# Designing a minibinder against a pentapeptide repeat protein

The target is a bacterial pentapeptide repeat-containing protein.

Target sequence: MPSPRALTKDEVVDMVRRGESLDGADLRGTDLSGIDLAGRSLRHAKLGEALLVRANLSGTDLSGASLWHADLKYADLSGANLEDADLDFCDLEGVTLKGARIRKTTFPLRRVAMSDVMASVQTGRRLTVNEDDGDEEDPI

Starting binder sequence: MSKLEEAMEEFSKEFKEKLDKAIAEAKKEGKSKREKLKIGEKVLSKFFDEKWPKLVEEIKDLGLSEEELEIIDFVLFYNAQLMIDEEVFNKN

All structures and binding outcomes here are computed predictions, not laboratory measurements.

## 1. K33Q and R34F

Do the binder mutations K33Q and R34F improve complementarity with the target?

Result: No, predicted binding is about the same, so the starting design stays. In binder helix 2, position 33 makes no stable contact either way. F34 rests against target W68 as arginine does, suggesting that either flat side-chain group suits the indole ring.

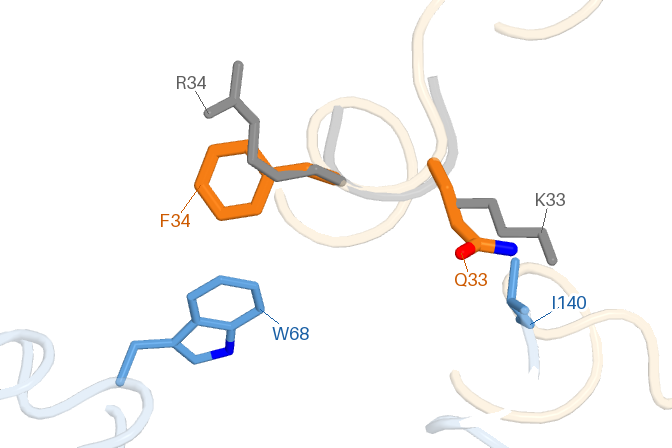
R34F and K33Q near target W68 and I140, with the old binder overlaid on the new pose, old side chains gray, new ones orange and target residues blue. Only one of the repeated predictions is pictured each time, with dashes for its possible hydrogen bonds; the text follows the consensus of the predictions, so the two can differ.

## 2. F48W and L82V

Do F48W and L82V confer improved recognition of the target?

Result: No, predicted recognition is essentially unaffected, and neither is kept. In helix 2, the larger W48 turns a glancing contact with target K104 into packing. In helix 3, the shorter V82 nearly loses target L109. These effects may cancel, or both may be small.

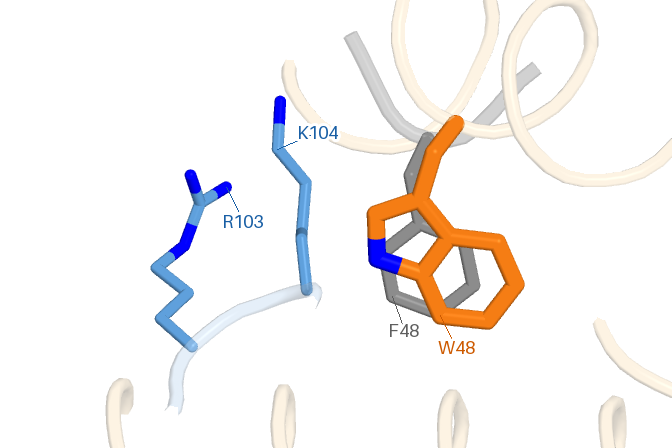
F48W beside target R103 and K104.

## 3. S32N, K38R, Q81N and F89M

Do S32N, K38R, Q81N and F89M render the binder less effective?

Result: Yes, it is predicted to bind less well and is discarded. In the starting binder, K38 meets target W68, F89 meets target R110, and loop residue S32 has no stable contact. Q81 lies against target T106 and L109 and hydrogen-bonds to the F107 backbone. Asparagine might fall short there, but the variant cannot be placed reliably, leaving the cause open.

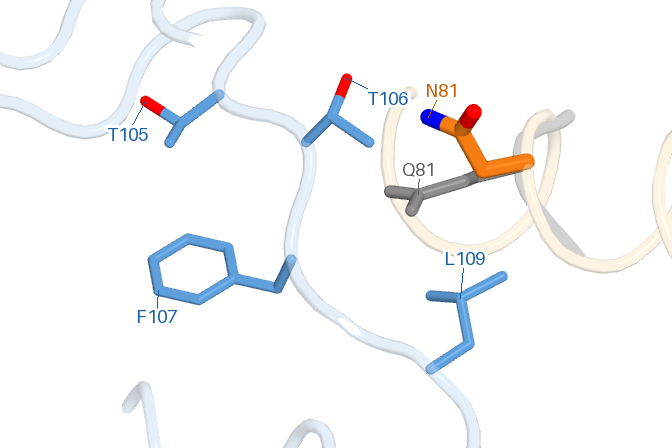
Q81N with target T105, T106, F107 and L109.

## 4. Y78F and F89I

Up, down or flat: how do Y78F and F89I affect binding?

Result: Flat in the prediction, so the starting design stays. In helix 3, F78 keeps target M114 and adds L109, while I89 still meets target R110. Binder F74 and F77 gain target V117 and T105 respectively, and K38 loses target W68. The tyrosine hydroxyl appears dispensable.

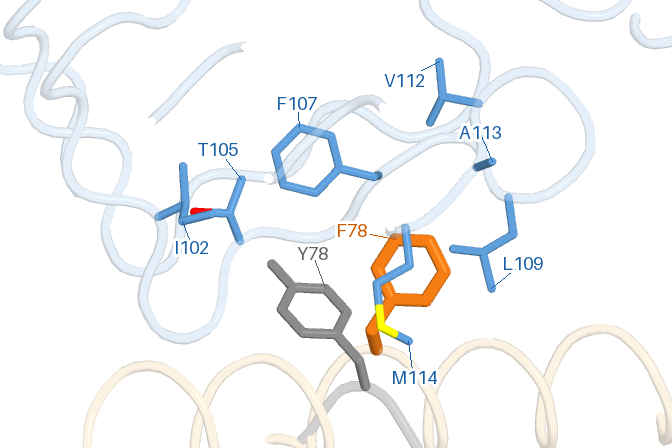
Y78F among target F107, L109, V112 and M114.

## 5. L37F, K38R, F74S and F89L

Are L37F, K38R, F74S and F89L worth making?

Result: Probably not; predicted binding falls sharply, and all are dropped. Beforehand, binder L37 and K38 lie against target W68, binder F89 meets target R110, and F74 in helix 3 sits among target I102, M114 and M118. A small, polar serine would cover that hydrophobic patch poorly. This makes F74S a suspect, but with four mutations and no dependable model of the complex, blame is uncertain.

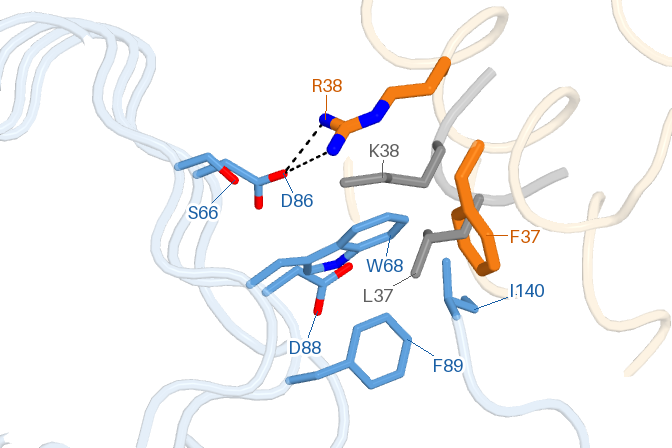
L37F and K38R near target W68, D86, D88 and F89.

## 6. K33R and F74W

Do K33R and F74W weaken binding?

Result: No, modelled binding looks unaffected, and the starting design stays. R33 only grazes target D138. W74 retains target I102, M114 and M118, while binder F48 settles against target K104. The hydrophobic patch seems to accept a larger ring without rewarding it.

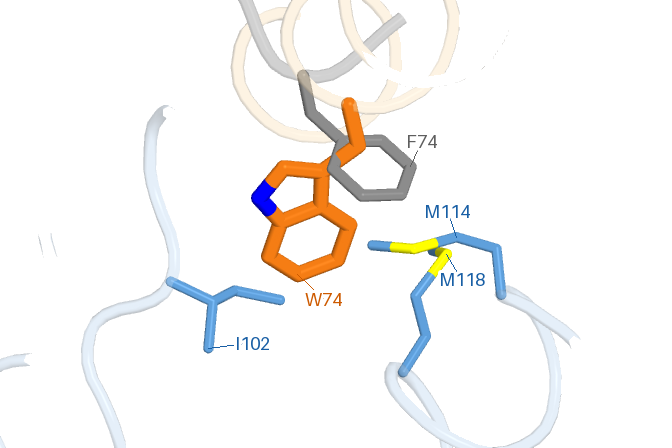
F74W with target I102, M114 and M118.

## 7. R34F and F48R

Do R34F and F48R improve complementarity at the interface?

Result: No, predicted binding worsens greatly, and the pair is rejected. The variant has no reliable bound arrangement from which to read contacts. Since R34F is tolerated in variant 1, suspicion falls on F48R. The original F48 brushes target K104, so arginine there would plausibly be repelled by that lysine and its neighbor R103.

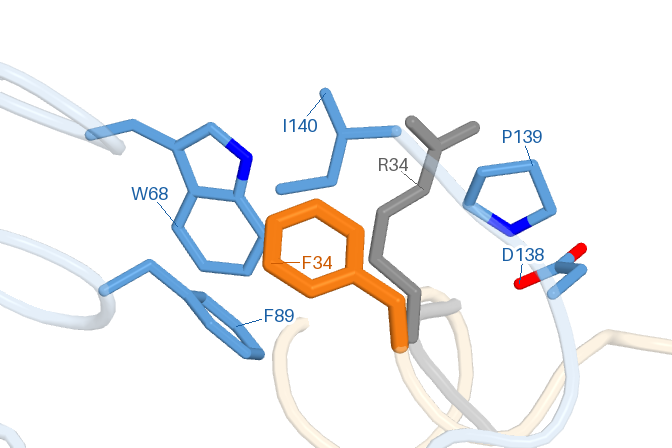
R34F overlaid on the earlier design's pose, near target W68, F89, D138 and I140.

## 8. K31R and Q81W

Do K31R and Q81W give better recognition of the target?

Result: No, predicted recognition worsens, and neither is kept. Binder K31 lies in a loop without a stable contact, whereas Q81 fits against target T106, F107 and L109. Tryptophan may be too bulky there, although the modelled complex is too uncertain to confirm this.

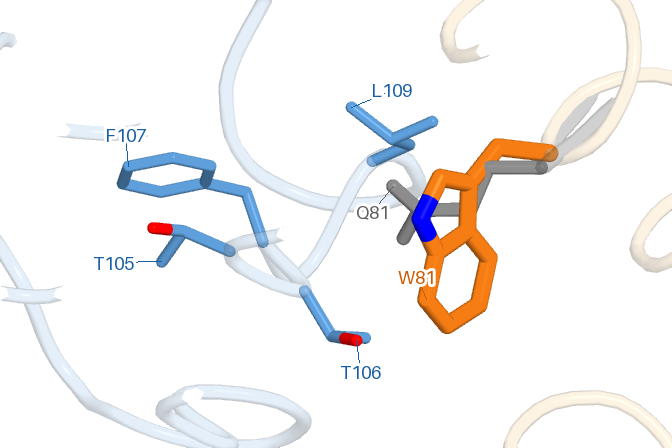
Q81W overlaid on the earlier design's pose, beside target T105, T106, F107 and L109.

## 9. F77W and Y78W

Do F77W and Y78W render the binder less effective?

Result: No, it is predicted to bind far more effectively and becomes the best design so far. In helix 3, W77 keeps the packing against target K104 and adds a hydrogen bond to the T105 backbone, which phenylalanine, lacking a ring NH, cannot offer. Where Y78 meets only target M114, W78 spreads across F107, L109, V112, A113, M114 and V117.

Elsewhere, binder S45 gains a hydrogen bond to target K104, and binder F89 shifts from target R110 to E137. K38 loses target W68, and Q81 loses its bond to the target F107 backbone. Broader hydrophobic coverage and the new hydrogen bonds probably outweigh these losses, though the two tryptophans' shares cannot be separated.

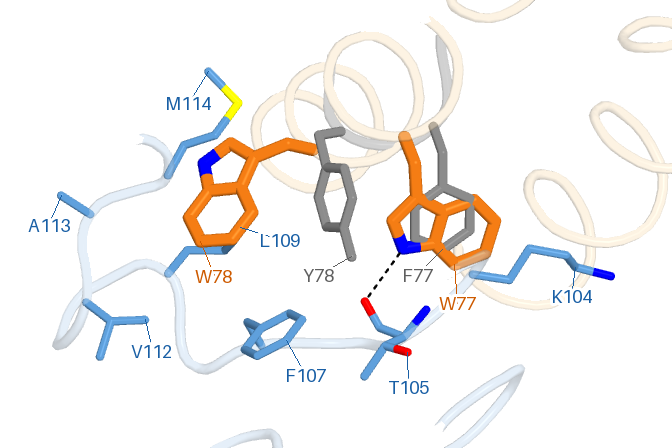
F77W and Y78W with target K104, T105, F107, L109, V112, A113 and M114.

## 10. L37K and F48L

Up, down or flat: what do L37K and F48L do to binding?

Result: Up, by prediction, and both join the best design so far. L37 has no stable contact in variant 9, whereas K37 forms a salt bridge with target D88. L48 rests against target K104, where F48 only skims R103. Binder K38 and D49 also gain salt bridges with target D86 and R103 respectively, while binder F89 leaves target E137. Together, the mutations seem to match helix 2 better to the charges opposite it.

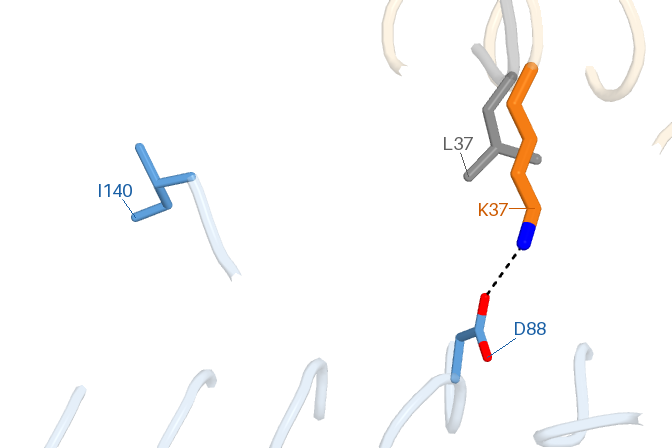
L37K near target D88 and I140.

## 11. M1P, K36Q, L64Y and M83I

Is it worth introducing M1P, K36Q, L64Y and M83I?

Result: Not for binding; no real change is expected, so variant 10 stays. Binder positions 1 and 64 lie in loops, 36 in helix 2 and 83 in helix 3. None holds a target contact before or after, which probably explains the outcome.

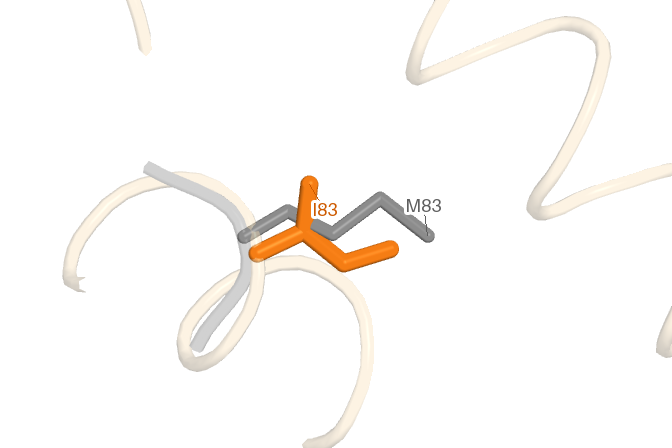
M83I, with no target residue close enough to be drawn.

## 12. A7N, L55I, Q81V and L82K

Do A7N, L55I, Q81V and L82K weaken binding?

Result: No, they are predicted to strengthen it, and all are carried forward. Binder positions 7 in helix 1 and 55 in helix 2 make no stable target contact. V81 keeps target L109 but gives up glutamine's hydrogen bond to target T106, which binder E41 now takes on. A compact nonpolar residue may suit this edge of the hydrophobic patch.

However, K82 largely loses leucine's contact with target L109, and binder D85 approaches the like-charged target D88. The contacts explain the gain only partly, and no single mutation can claim it.

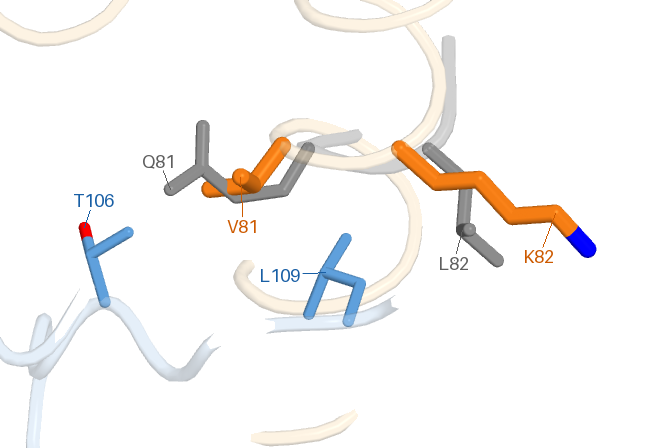
Q81V and L82K beside target T106 and L109.

## 13. R34T, F74V, W77F and D85Q

Do R34T, F74V, W77F and D85Q make the interface more complementary?

Result: No, computed binding is much worse, so variant 12 stays. V74 keeps target I102 but loses F107, M114, V117 and M118, and F77 cannot hydrogen-bond to the target T105 backbone. Binder W78 loses target V112, while E41 loses its bond to target T106 and nears the acidic D88.

There are gains: T34 trades target I140 for hydrogen bonds to D138, Q85 moves from target D88 to R110, and K38 regains target W68. The losses at positions 74 and 77 likely outweigh them, though neither mutation is tested alone.

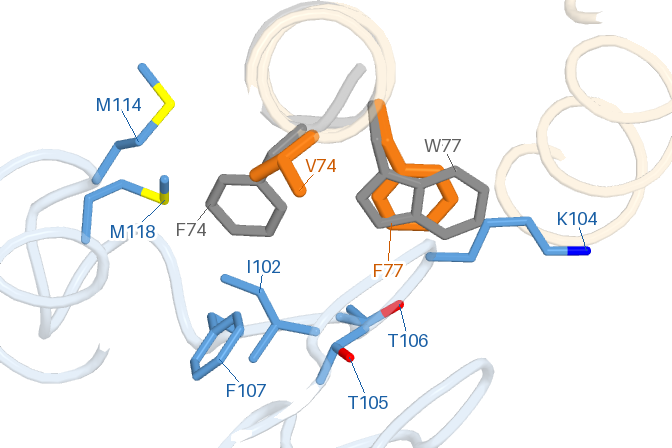
F74V and W77F with target I102, K104, T105, F107, M114 and M118.

## 14. E41R and D73E

Do E41R and D73E confer improved recognition of the target?

Result: No, predicted recognition is about the same, and neither is kept. R41 replaces the hydrogen bond to target T106 with packing and forms a salt bridge with target D86. Binder K38 loses its own bridge to that aspartate, so the pairing seems merely to change hands. In helix 3, E73 preserves the bridge to target R103.

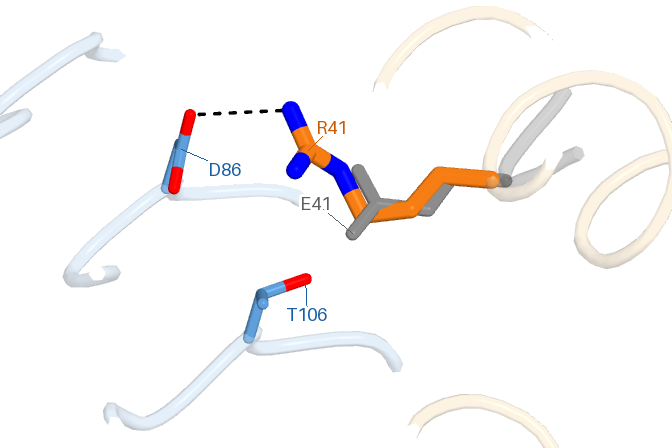
E41R beside target D86 and T106.

## 15. S45E and N79D

Do S45E and N79D make the binder less effective?

Result: Yes, predicted binding is far weaker, and both are discarded. In helix 2, S45 hydrogen-bonds to target K104. E45 still touches that lysine but loses the hydrogen bonding and brings a negative charge near target D84, a likely penalty. In helix 3, D79 only brushes target M114, as asparagine does, yet a charge beside this hydrophobic surface may also hurt. Binder F74 loses target V117, and V75 loses target M114.

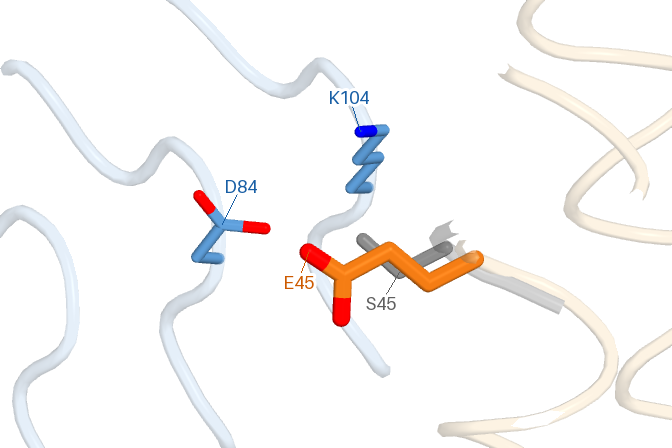
S45E near target D84 and K104.

## 16. L48Y and F89L

Up, down or flat: how does binding respond to L48Y and F89L?

Result: Down, with a large predicted drop, so variant 12 stays. Y48 still lies against target K104, while binder L89 gains target P139 and I140, and K37 also reaches I140. However, the binder loses its D49 salt bridge to target R103, its E41 hydrogen bond to target T106 and its V75 contact with target M114.

The interface may have shifted, but the responsible mutation is unclear. Bulk at position 48 is an incomplete explanation, since variant 2 tolerates tryptophan there.

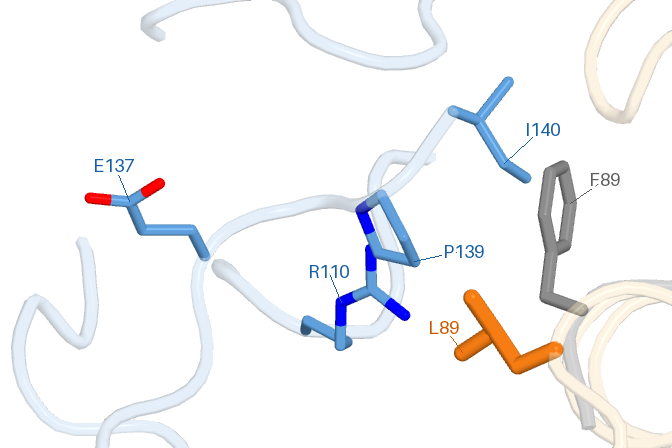
F89L near target R110, E137, P139 and I140.

## 17. D73E and V75T

Would D73E and V75T be worthwhile?

Result: Not for binding, which is expected to stay level, so neither is adopted. E73 again pairs with target R103. In helix 3, T75 is close to valine in shape and keeps target M114. Binder F74 loses target V117 without evident cost.

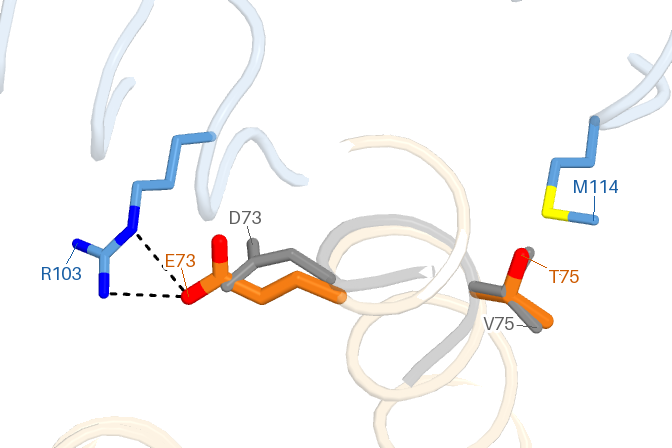
D73E and V75T with target R103 and M114.

## 18. S65T and D73E

Do S65T and D73E weaken binding?

Result: No, predicted binding looks unaffected, and the best design so far stands. Binder loop position 65 has no stable target contact either way, and F74 again loses target V117. E73 maintains the salt bridge with target R103, suggesting that the flexible arginine accommodates either acid.

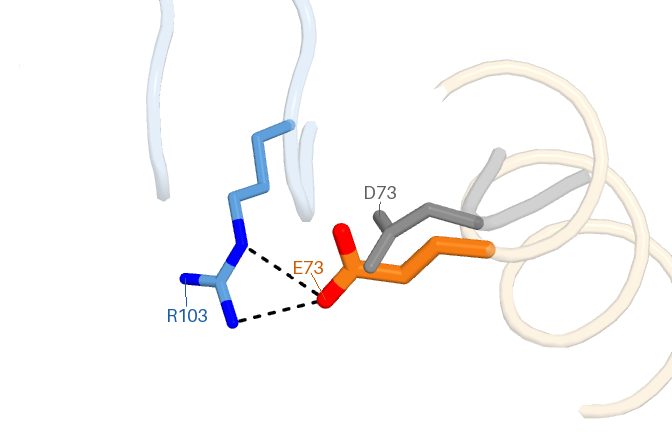
D73E beside target R103.

## The final design

Variant 12 is the overall best and is predicted to bind far better than the starting design. It carries A7N, L37K, F48L, L55I, F77W, Y78W, Q81V and L82K.

Final binder sequence: MSKLEENMEEFSKEFKEKLDKAIAEAKKEGKSKREKKKIGEKVLSKFLDEKWPKIVEEIKDLGLSEEELEIIDFVLWWNAVKMIDEEVFNKN

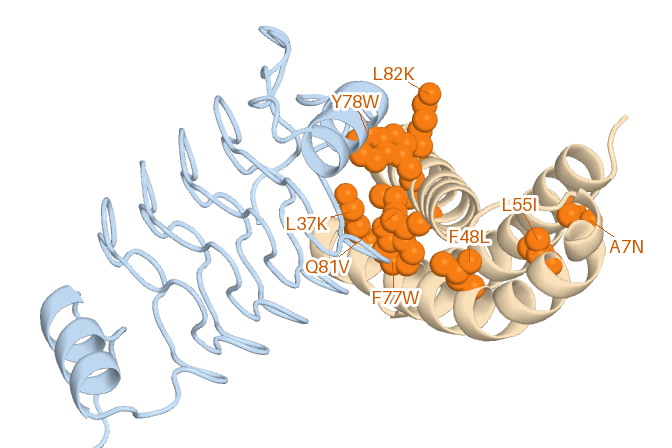
The final complex, with the target pale blue, the binder pale orange and side chains that differ from the start as orange spheres.

## What this target wants from a binder

The predictions favor large aromatic residues on binder helix 3. Phenylalanine or tryptophan at 74 covers target I102, M114 and M118. Tryptophan at 77 bonds to the target T105 backbone, and tryptophan at 78 spans the hydrophobic surface from target F107 to V117. At 81, valine or glutamine fits beside target L109.

Around this core, they favor matched polar partners: lysines at binder 37 and 38 for target D88 and D86, aspartate at 49 for target R103 and K104, and either acid at 73 for target R103. Binder S45 and L48 hold target K104, while E41 hydrogen-bonds to target T106.

The predictions disfavor variants with small residues at binder 74, acids at 45 and 79, arginine at 48, L48Y together with F89L, or asparagine or tryptophan at 81. Each warning is an inference from mutations made in combination. Exchanging one salt bridge for another, or changing only residues that make no target contact, brings no predicted gain.